This walk-through follows a small three-helix protein, 63 residues long, as its residues are swapped against immunity protein 53, part of a polymorphic toxin system from Actinomycetes. Immunity proteins of this kind protect a cell from a matching toxin. All structures and binding outcomes here are computed estimates, and only experiments could confirm them.

Target sequence: MMDRVIDLDRAAAEIVARAAVWTEVGLGVSPVTWRDGRTAWPYRLENDRALITDPDSLGLRVHGPDGEAELVLVLYRGGWADLDLLIADEIVVEVATVETPDAFGAFLDAVMTRFLGAPSESGTITP

Starting binder sequence: MAKRVEFELRTQVYEYGLTVEEAEELAEEALPIYSVEYGLTEEEVEEIREAVKEAAEELEARR

A model of the two together, with the target as the first chain:
């Protein structure tokens, strides 16, 4: 069993605090998914936190405004995250250490800045 | 198109926290459907199957 390094409920609050701004700038933000460490596959990932007794990870899926780009981030209670970015038909795979809710918030900000910039590699214009 | 399918299946490995056996089962169930939908070659299907398995192996190794 994985040690509990980061409080996933406080981490989820960092997503909640930012989700409206992400949606406003055109991102498609899916509901946070929860996995209970005591539930065997196959099972449905849960969006309702009340159905989770002992969360092992939380997940965030975000679609880019053009519909082609997508990211998936999974934060595990052990203090690390998997990040996959699908951009321009390429997959970028990253693993990060994220041990506090504040660090998770900063990580989200950096990831979204990078994700929002991806379509603009061909479109950033400085007249 | 093959990268979209790879992405979908790799990320499910992380979201569900799958073991290698479970990830292989996911791929066996899903790839015939995706192969038809996206017109994948047999080489692309096999590459995706291996990528899904590798994701599960890496996840297990980090624990």

The binder's first helix lies across the target's strands. Its Phe7 touches the target's Glu70, Leu71, Val72, Asp84, Leu85, Leu86 and Ile91. Around it, binder Arg4, Glu8, Arg10 and Glu15 form salt bridges with target Glu70, Arg61, Asp84 and Arg61 respectively. The second helix rests on the target's Trp41, and the third adds Leu59 against Tyr76 and Arg62 beside Trp80, Val95 and Asp82. Each variant below is compared with the incumbent, the best design so far.

## Variant 1: E6S/Y14E/S35R

In the incumbent, Glu6 touches the target's Ile91, and Tyr14 packs on Val74 and Asp82 while its backbone hydrogen-bonds to Tyr76. Ser35 has no steady contact. For the E6S/Y14E/S35R variant, the predicted binding affinity holds steady, and the incumbent stays. Ser6 only grazes Ile91. Glu14 keeps the backbone bond but sits near the like-charged Asp82 and Asp84. That ought to be unfavorable, so the contacts don't explain the level result.

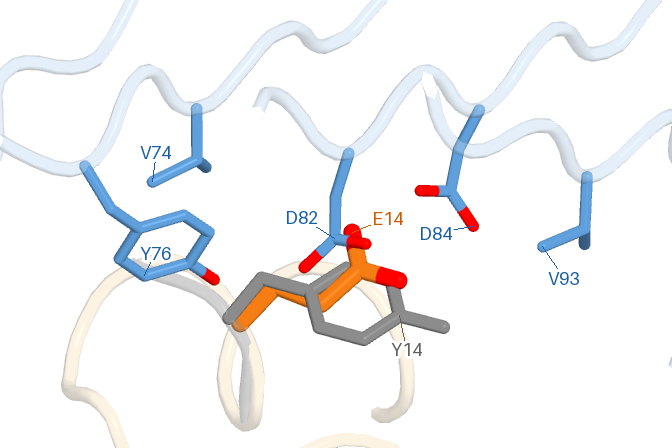
Y14E near target residues Val74, Tyr76, Asp82, Asp84 and Val93, with the old side chain gray, the new one orange and the target blue. Here and below, any dashes link polar atoms that lie close in one sampled model; some don't hold up in repeat predictions, and the text doesn't count them.

## Variant 2: R4Y/F7V/E25D

Arg4 pairs with the target's Glu70, hydrogen-bonds to the backbone of Glu68 and packs on Leu86. Phe7 is the broad central contact, and Glu25 rests on Trp41. The R4Y/F7V/E25D variant shows poorer predicted binding, so the incumbent stays. Tyr4 keeps only Leu86, Val7 only Leu86 and Ile91, and Asp25 nothing steady. Lost charge pairing and lost bulk may both contribute, but the three changes can't be separated here.

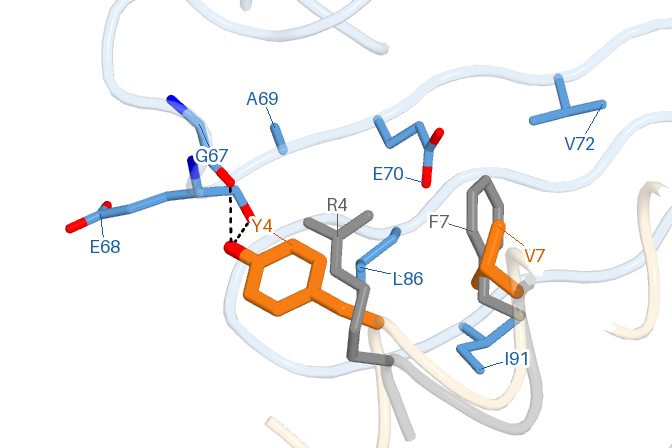
R4Y and F7V near target residues Glu68, Glu70, Val72, Leu86 and Ile91.

## Variant 3: E15Q

Glu15 packs on the target's Leu45 and Val72 and forms a salt bridge with Arg61. Here is the call for E15Q: predicted binding is flat, and the incumbent stays. Gln15 keeps both packing contacts and replaces the salt bridge with a hydrogen bond to Arg61. A neutral polar side chain of similar size seems an adequate stand-in.

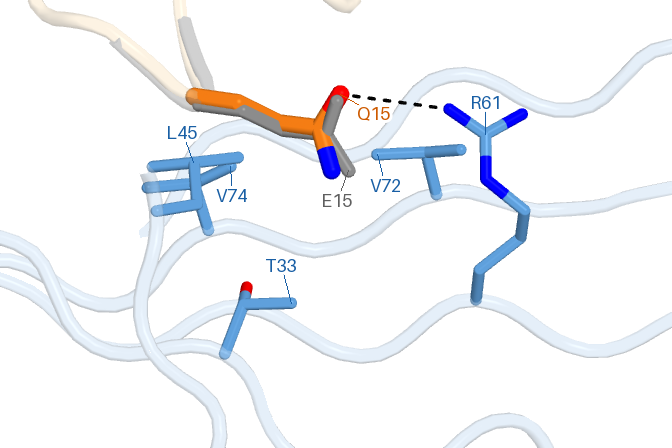
E15Q near target residues Leu45, Arg61, Val72 and Val74.

## Variant 4: E6K

Glu6 touches only the target's Ile91. Once E6K is introduced, the binder becomes, by prediction, neither tighter nor weaker, and the incumbent stays. Lys6 still packs on Ile91, and the neighboring Lys3 gains a hydrogen bond to the backbone of Asp89. The single contact survives the reversal of charge, which suggests that charge matters little at this spot.

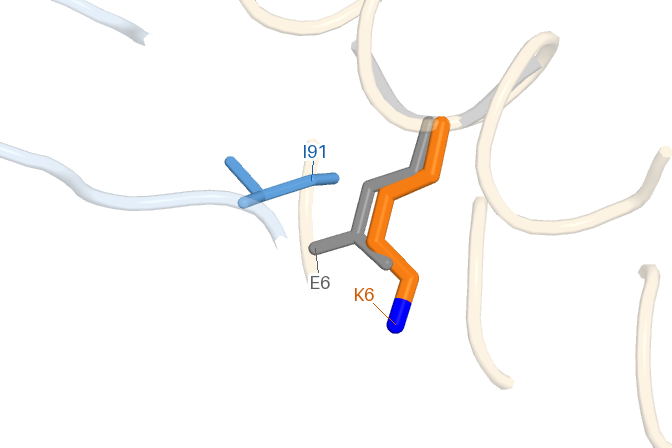
E6K beside the target's Ile91.

## Variant 5: L26I

Leu26, on the second helix, only brushes the target's Trp41. With L26I, predicted binding holds steady, and the incumbent stays. Ile26 packs more firmly on Trp41, while Phe7 loses its touch on Leu85. The two side chains are equally greasy and equal in size, so a small effect is unsurprising.

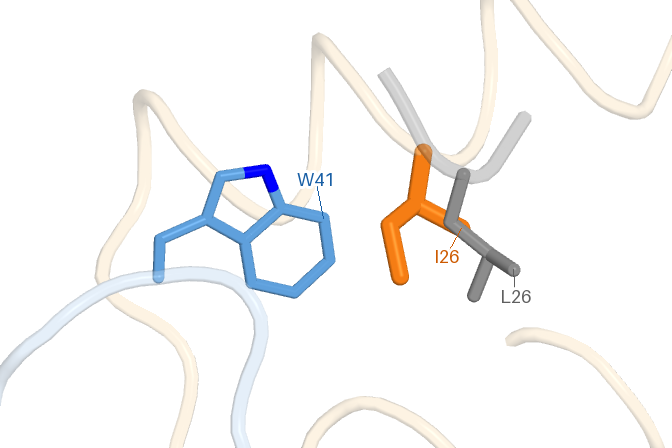
L26I beside the target's Trp41.

## Variant 6: R4F/R10E/E15I

All three incumbent residues form salt bridges: Arg4 with the target's Glu70, Arg10 with Asp84 and Glu15 with Arg61. Should R4F/R10E/E15I be adopted, the target is predicted to be held far more weakly, so the incumbent stays. Phe4 and Glu10 make only glancing contacts, and Ile15 keeps its packing on Leu45 and Val72 without the charge pair. The likely reason is the loss of all three salt bridges, with Glu10 also placing negative charge near Asp84.

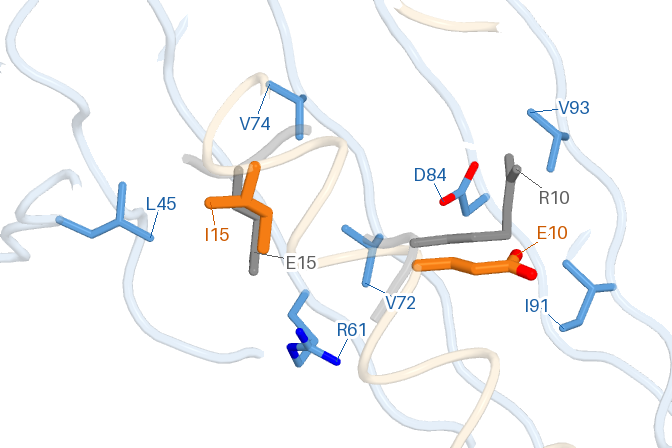
R10E and E15I near target residues Leu45, Arg61, Val72, Asp84 and Val93.

## Variant 7: F7V

This change tests position 7 alone, where Phe7 covers seven target residues from Glu70 to Ile91. For the F7V variant, the predicted binding affinity declines, and the incumbent stays. Val7 reaches only Leu86 and Ile91. Arg4 gains a hydrogen bond to the backbone of Gly67, but this doesn't make up the difference. The smaller side chain probably leaves too much of the greasy surface uncovered.

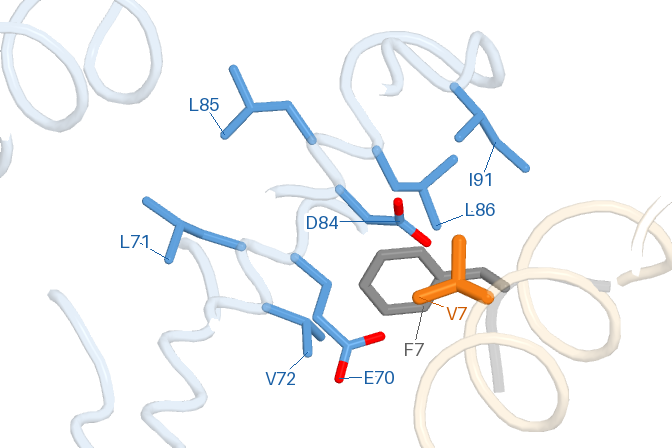
F7V near target residues Glu70, Leu71, Val72, Asp84, Leu86 and Ile91.

## Variant 8: E6K/F7R/R10K

Glu6 touches the target's Ile91, Phe7 holds the center, and Arg10 pairs with Asp84 and packs on Val93. The E6K/F7R/R10K variant shows poorer predicted binding, so the incumbent stays. Arg7 forms salt bridges with Glu70 and Asp84 but gives up Leu71, Val72 and Leu85, while Lys6 and Lys10 find no steady contact. New charge pairs seem not to repay the lost greasy packing, though the changes came together.

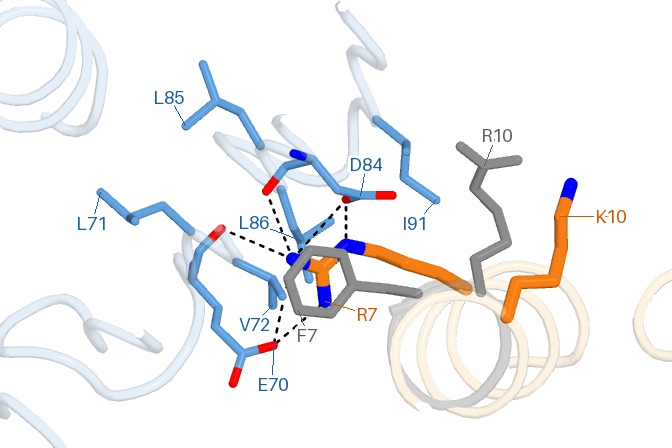
F7R and R10K near target residues Glu70, Leu71, Val72, Asp84 and Ile91.

## Variant 9: E6D/F7K/E25F

Here the incumbent's Glu6 touches the target's Ile91, Phe7 fills the center, and Glu25 packs on Trp41. Here is the call for E6D/F7K/E25F: predicted binding is sharply down, and the incumbent stays. The model finds no trustworthy placement for this variant, so its new contacts can't be read. A charged lysine in place of Phe7 is one plausible cause, but it isn't isolated.

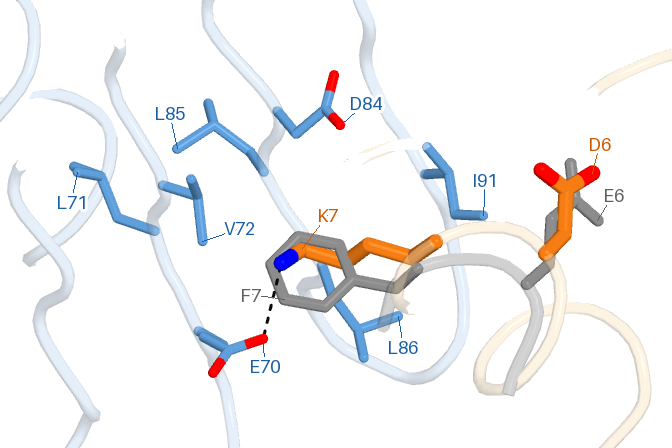
E6D and F7K near target residues Glu70, Leu71, Val72, Asp84 and Ile91.

## Variant 10: Y16F/A30E/K53L

Tyr16 packs on the target's Trp41, Tyr43 and Leu45, and its backbone hydrogen-bonds to Arg35 and Tyr43. Ala30 and Lys53 have no steady contact. Once Y16F/A30E/K53L is introduced, the binder becomes neither a tighter nor a weaker one in the prediction, and the incumbent stays. Phe16 keeps Trp41 and Leu45 but loses Tyr43 and the backbone bonds. The contacts don't show why that costs nothing.

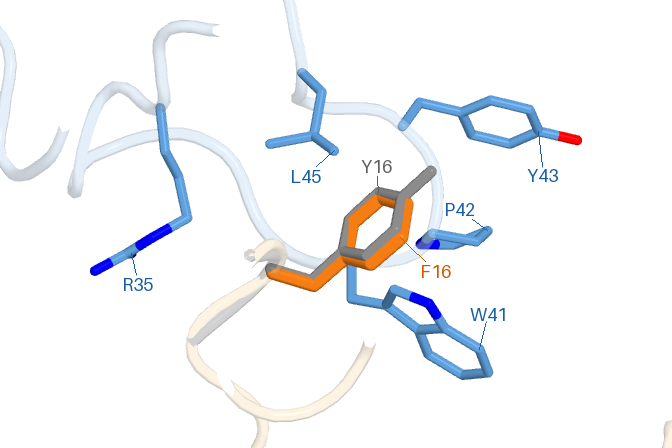
Y16F near target residues Arg35, Trp41, Tyr43 and Leu45.

## Variant 11: K3P/G17A/E22H

Lys3 packs on the target's Asp89 and Ile91, Gly17 grazes Arg35, and Glu22 rests on Trp41. With K3P/G17A/E22H, predicted binding improves, and all three changes carry forward in a new incumbent. Pro3 keeps Asp89 only, Ala17 now packs on Arg35, and His22 stays on Trp41. Alanine's added methyl group may help, but nothing separates its effect from the other two.

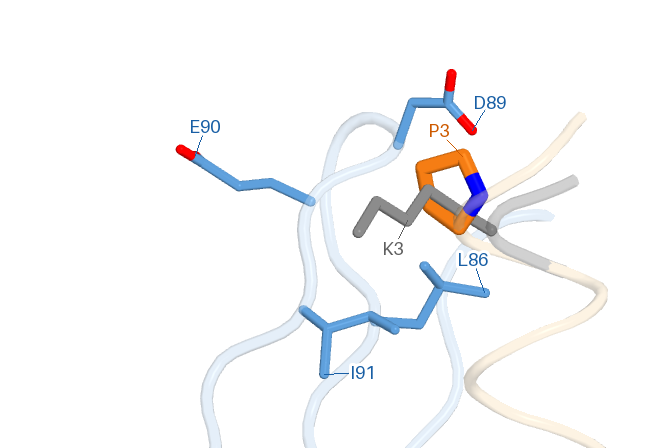
K3P near target residues Leu86, Asp89, Glu90 and Ile91.

## Variant 12: T11A

In the new incumbent, Thr11 packs on the target's Val72 and Asp84. Should T11A be adopted, the target is predicted to be held more tightly, and the change carries forward. Ala11 keeps Val72 and gives up Asp84, while the binder's Tyr14 gains a hydrogen bond to Asp84. The smaller, nonpolar side chain may simply suit this position better, and here the gain belongs to one change.

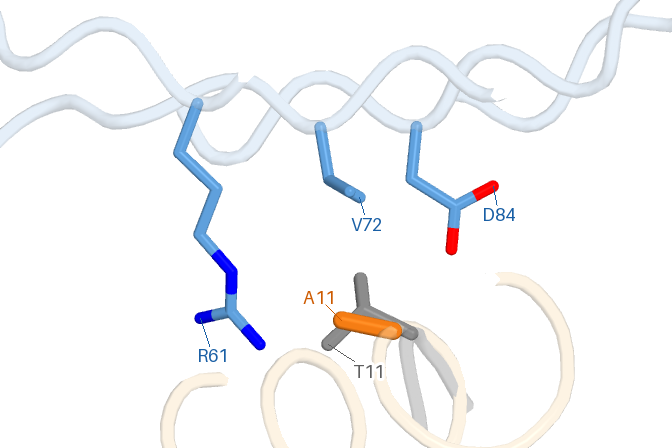
T11A near target residues Arg61, Val72 and Asp84.

## Variant 13: R4Q/F7W/R62Y

Arg4 pairs with the target's Glu70, Phe7 holds the center, and Arg62 pairs with Asp82 while packing on Trp80 and Val95. For the R4Q/F7W/R62Y variant, the predicted binding affinity declines sharply, and the incumbent stays. No reliable placement emerges, so contacts can't be compared. Removing two positive charges that face acidic residues is a plausible cause, but the larger Trp7 may matter as well.

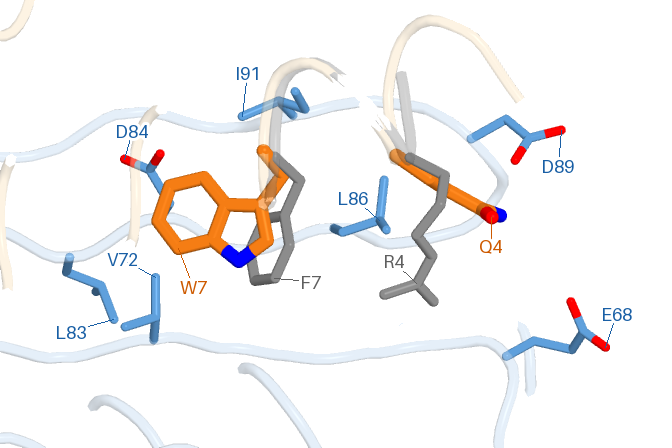
R4Q and F7W laid onto the earlier design's pose, near target residues Glu68, Val72, Asp84, Leu86 and Ile91.

## Variant 14: P3T/L26I/R63V

Pro3 packs on the target's Asp89, Leu26 has no steady contact, and Arg63 grazes Met2. The P3T/L26I/R63V variant shows better predicted binding, and all three changes carry forward. Thr3 now packs on Asp89, Glu90 and Ile91, Ile26 packs on Trp41, and Val63 only grazes Trp80. The backbones of Glu15 and Tyr16 also bond to Arg35. Wider contact at position 3 may contribute, but the gain can't be assigned to one change.

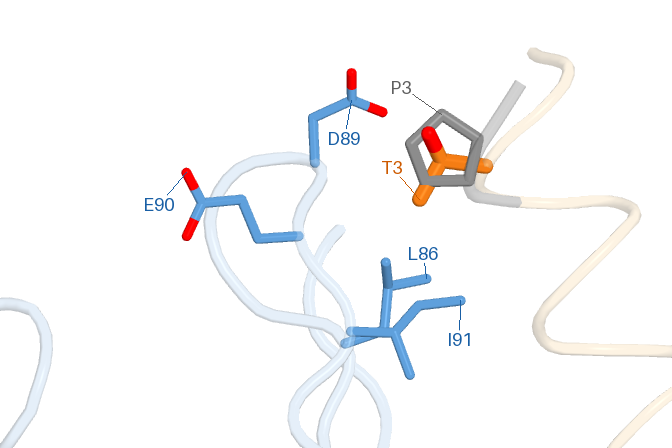
P3T near target residues Leu86, Asp89, Glu90 and Ile91.

## Variant 15: M1I/R10K/Y14Q

Met1 grazes the target's Asp89, and Arg10 pairs with Asp84 and packs on Val93. Tyr14 packs on Val72, Val74, Asp82 and Asp84, with hydrogen bonds to Asp84 and, through its backbone, Tyr76. Here is the call for M1I/R10K/Y14Q: predicted binding is down by a wide margin, and the incumbent stays. Lys10 only grazes its old partners, and Gln14 keeps both hydrogen bonds but loses Val72 and Val74. The lost salt bridge and lost aromatic packing are the likeliest reasons, taken together.

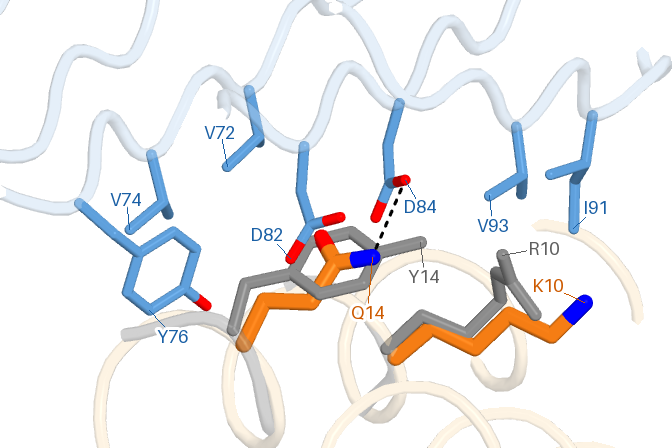
R10K and Y14Q near target residues Val72, Val74, Tyr76, Asp82, Asp84 and Val93.

## Variant 16: R10Y/E15Y/V63A

Arg10 and Glu15 form salt bridges with the target's Asp84 and Arg61, while Val63 grazes Trp80. Once R10Y/E15Y/V63A is introduced, the binder becomes a far weaker one by prediction, and the incumbent stays. Tyr10 packs on Asp84, Ile91 and Val93, and Tyr15 on Leu45, Val72 and Val74, but both salt bridges are gone. Extra packing apparently doesn't replace the paired charges.

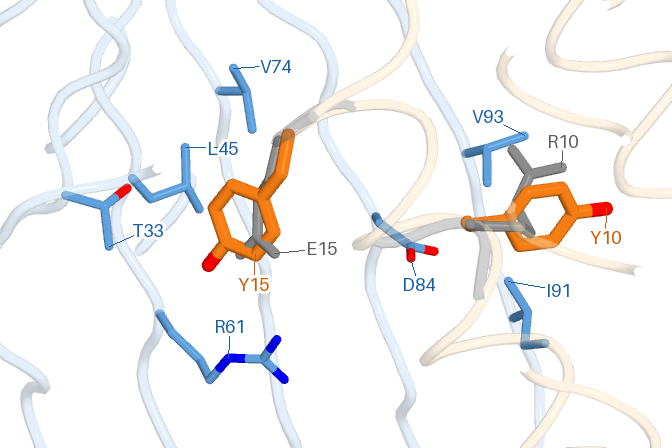
R10Y and E15Y near target residues Leu45, Arg61, Val74, Asp84, Ile91 and Val93.

## Variant 17: E6D/F7W/E15H

Glu6 touches the target's Ile91, Phe7 fills the center, and Glu15 pairs with Arg61. With E6D/F7W/E15H, predicted binding weakens greatly, and the incumbent stays. Asp6 keeps Ile91, and Trp7 keeps all of Phe7's contacts and adds Arg61. His15 loses the salt bridge to Arg61, and Arg10 loses its own to Asp84. Those losses may matter, though the contacts alone don't fully explain so large a drop.

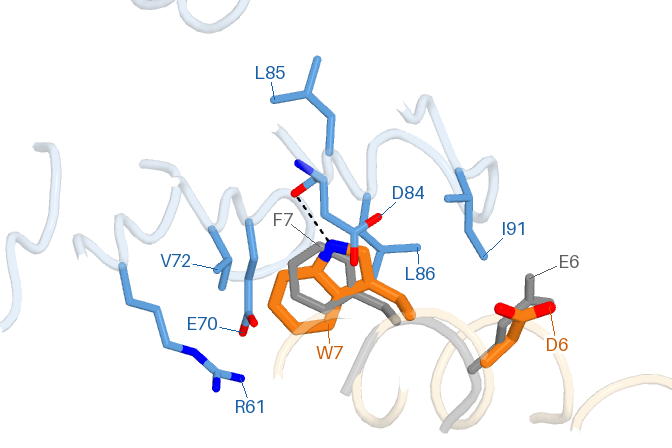
E6D and F7W near target residues Arg61, Glu70, Val72, Asp84, Leu86 and Ile91.

## The final design

The best design is the incumbent from the P3T/L26I/R63V variant. It differs from the start by K3T, T11A, G17A, E22H, L26I and R63V, and is predicted to bind far more tightly.

Final binder sequence: MATRVEFELRAQVYEYALTVEHAEEIAEEALPIYSVEYGLTEEEVEEIREAVKEAAEELEARV

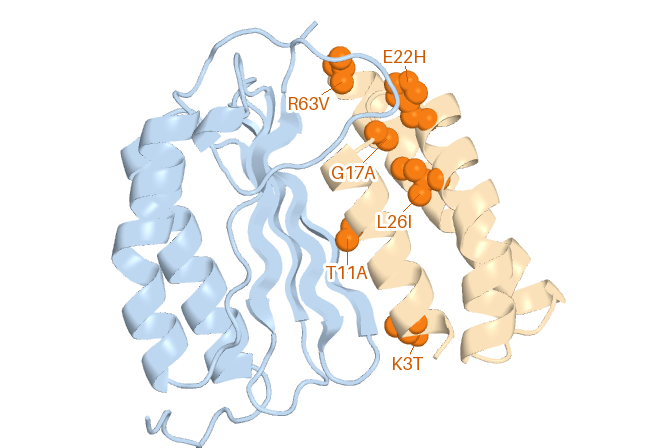
The whole final complex, with the target pale blue, the binder pale orange, and the side chains that differ from the start as orange spheres.

## What this target wants from a binder

The predictions favor a first helix with a greasy center and charged flanks. Position 7 wants phenylalanine. Valine alone is worse, and arginine, lysine and tryptophan all appear in weaker variants, though always with other changes.

Around that center, the target's acidic Glu70, Asp84 and Asp82 favor arginine at positions 4, 10 and 62. Every replacement tried there comes with a predicted loss, but never alone, so the size of each contribution is unknown. Lysine at position 10 doesn't appear to be an adequate substitute. Position 15 wants a polar partner for the target's Arg61: glutamine serves as well as glutamate, while isoleucine, tyrosine and histidine appear only in much weaker variants.

Small and nonpolar is best at position 11, where alanine helps by itself. Position 14 is less clear: glutamate is tolerated in one combination, while glutamine appears in a much weaker one. Position 6 is forgiving, since lysine alone changes nothing. Threonine at 3, alanine at 17, histidine at 22 and isoleucine at 26 belong to improved combinations, but their separate merits remain open; in the starting design, isoleucine at 26 alone was neutral.

Above all, the predictions advise against shrinking or charging the central phenylalanine, and against trading the surrounding salt bridges for extra packing.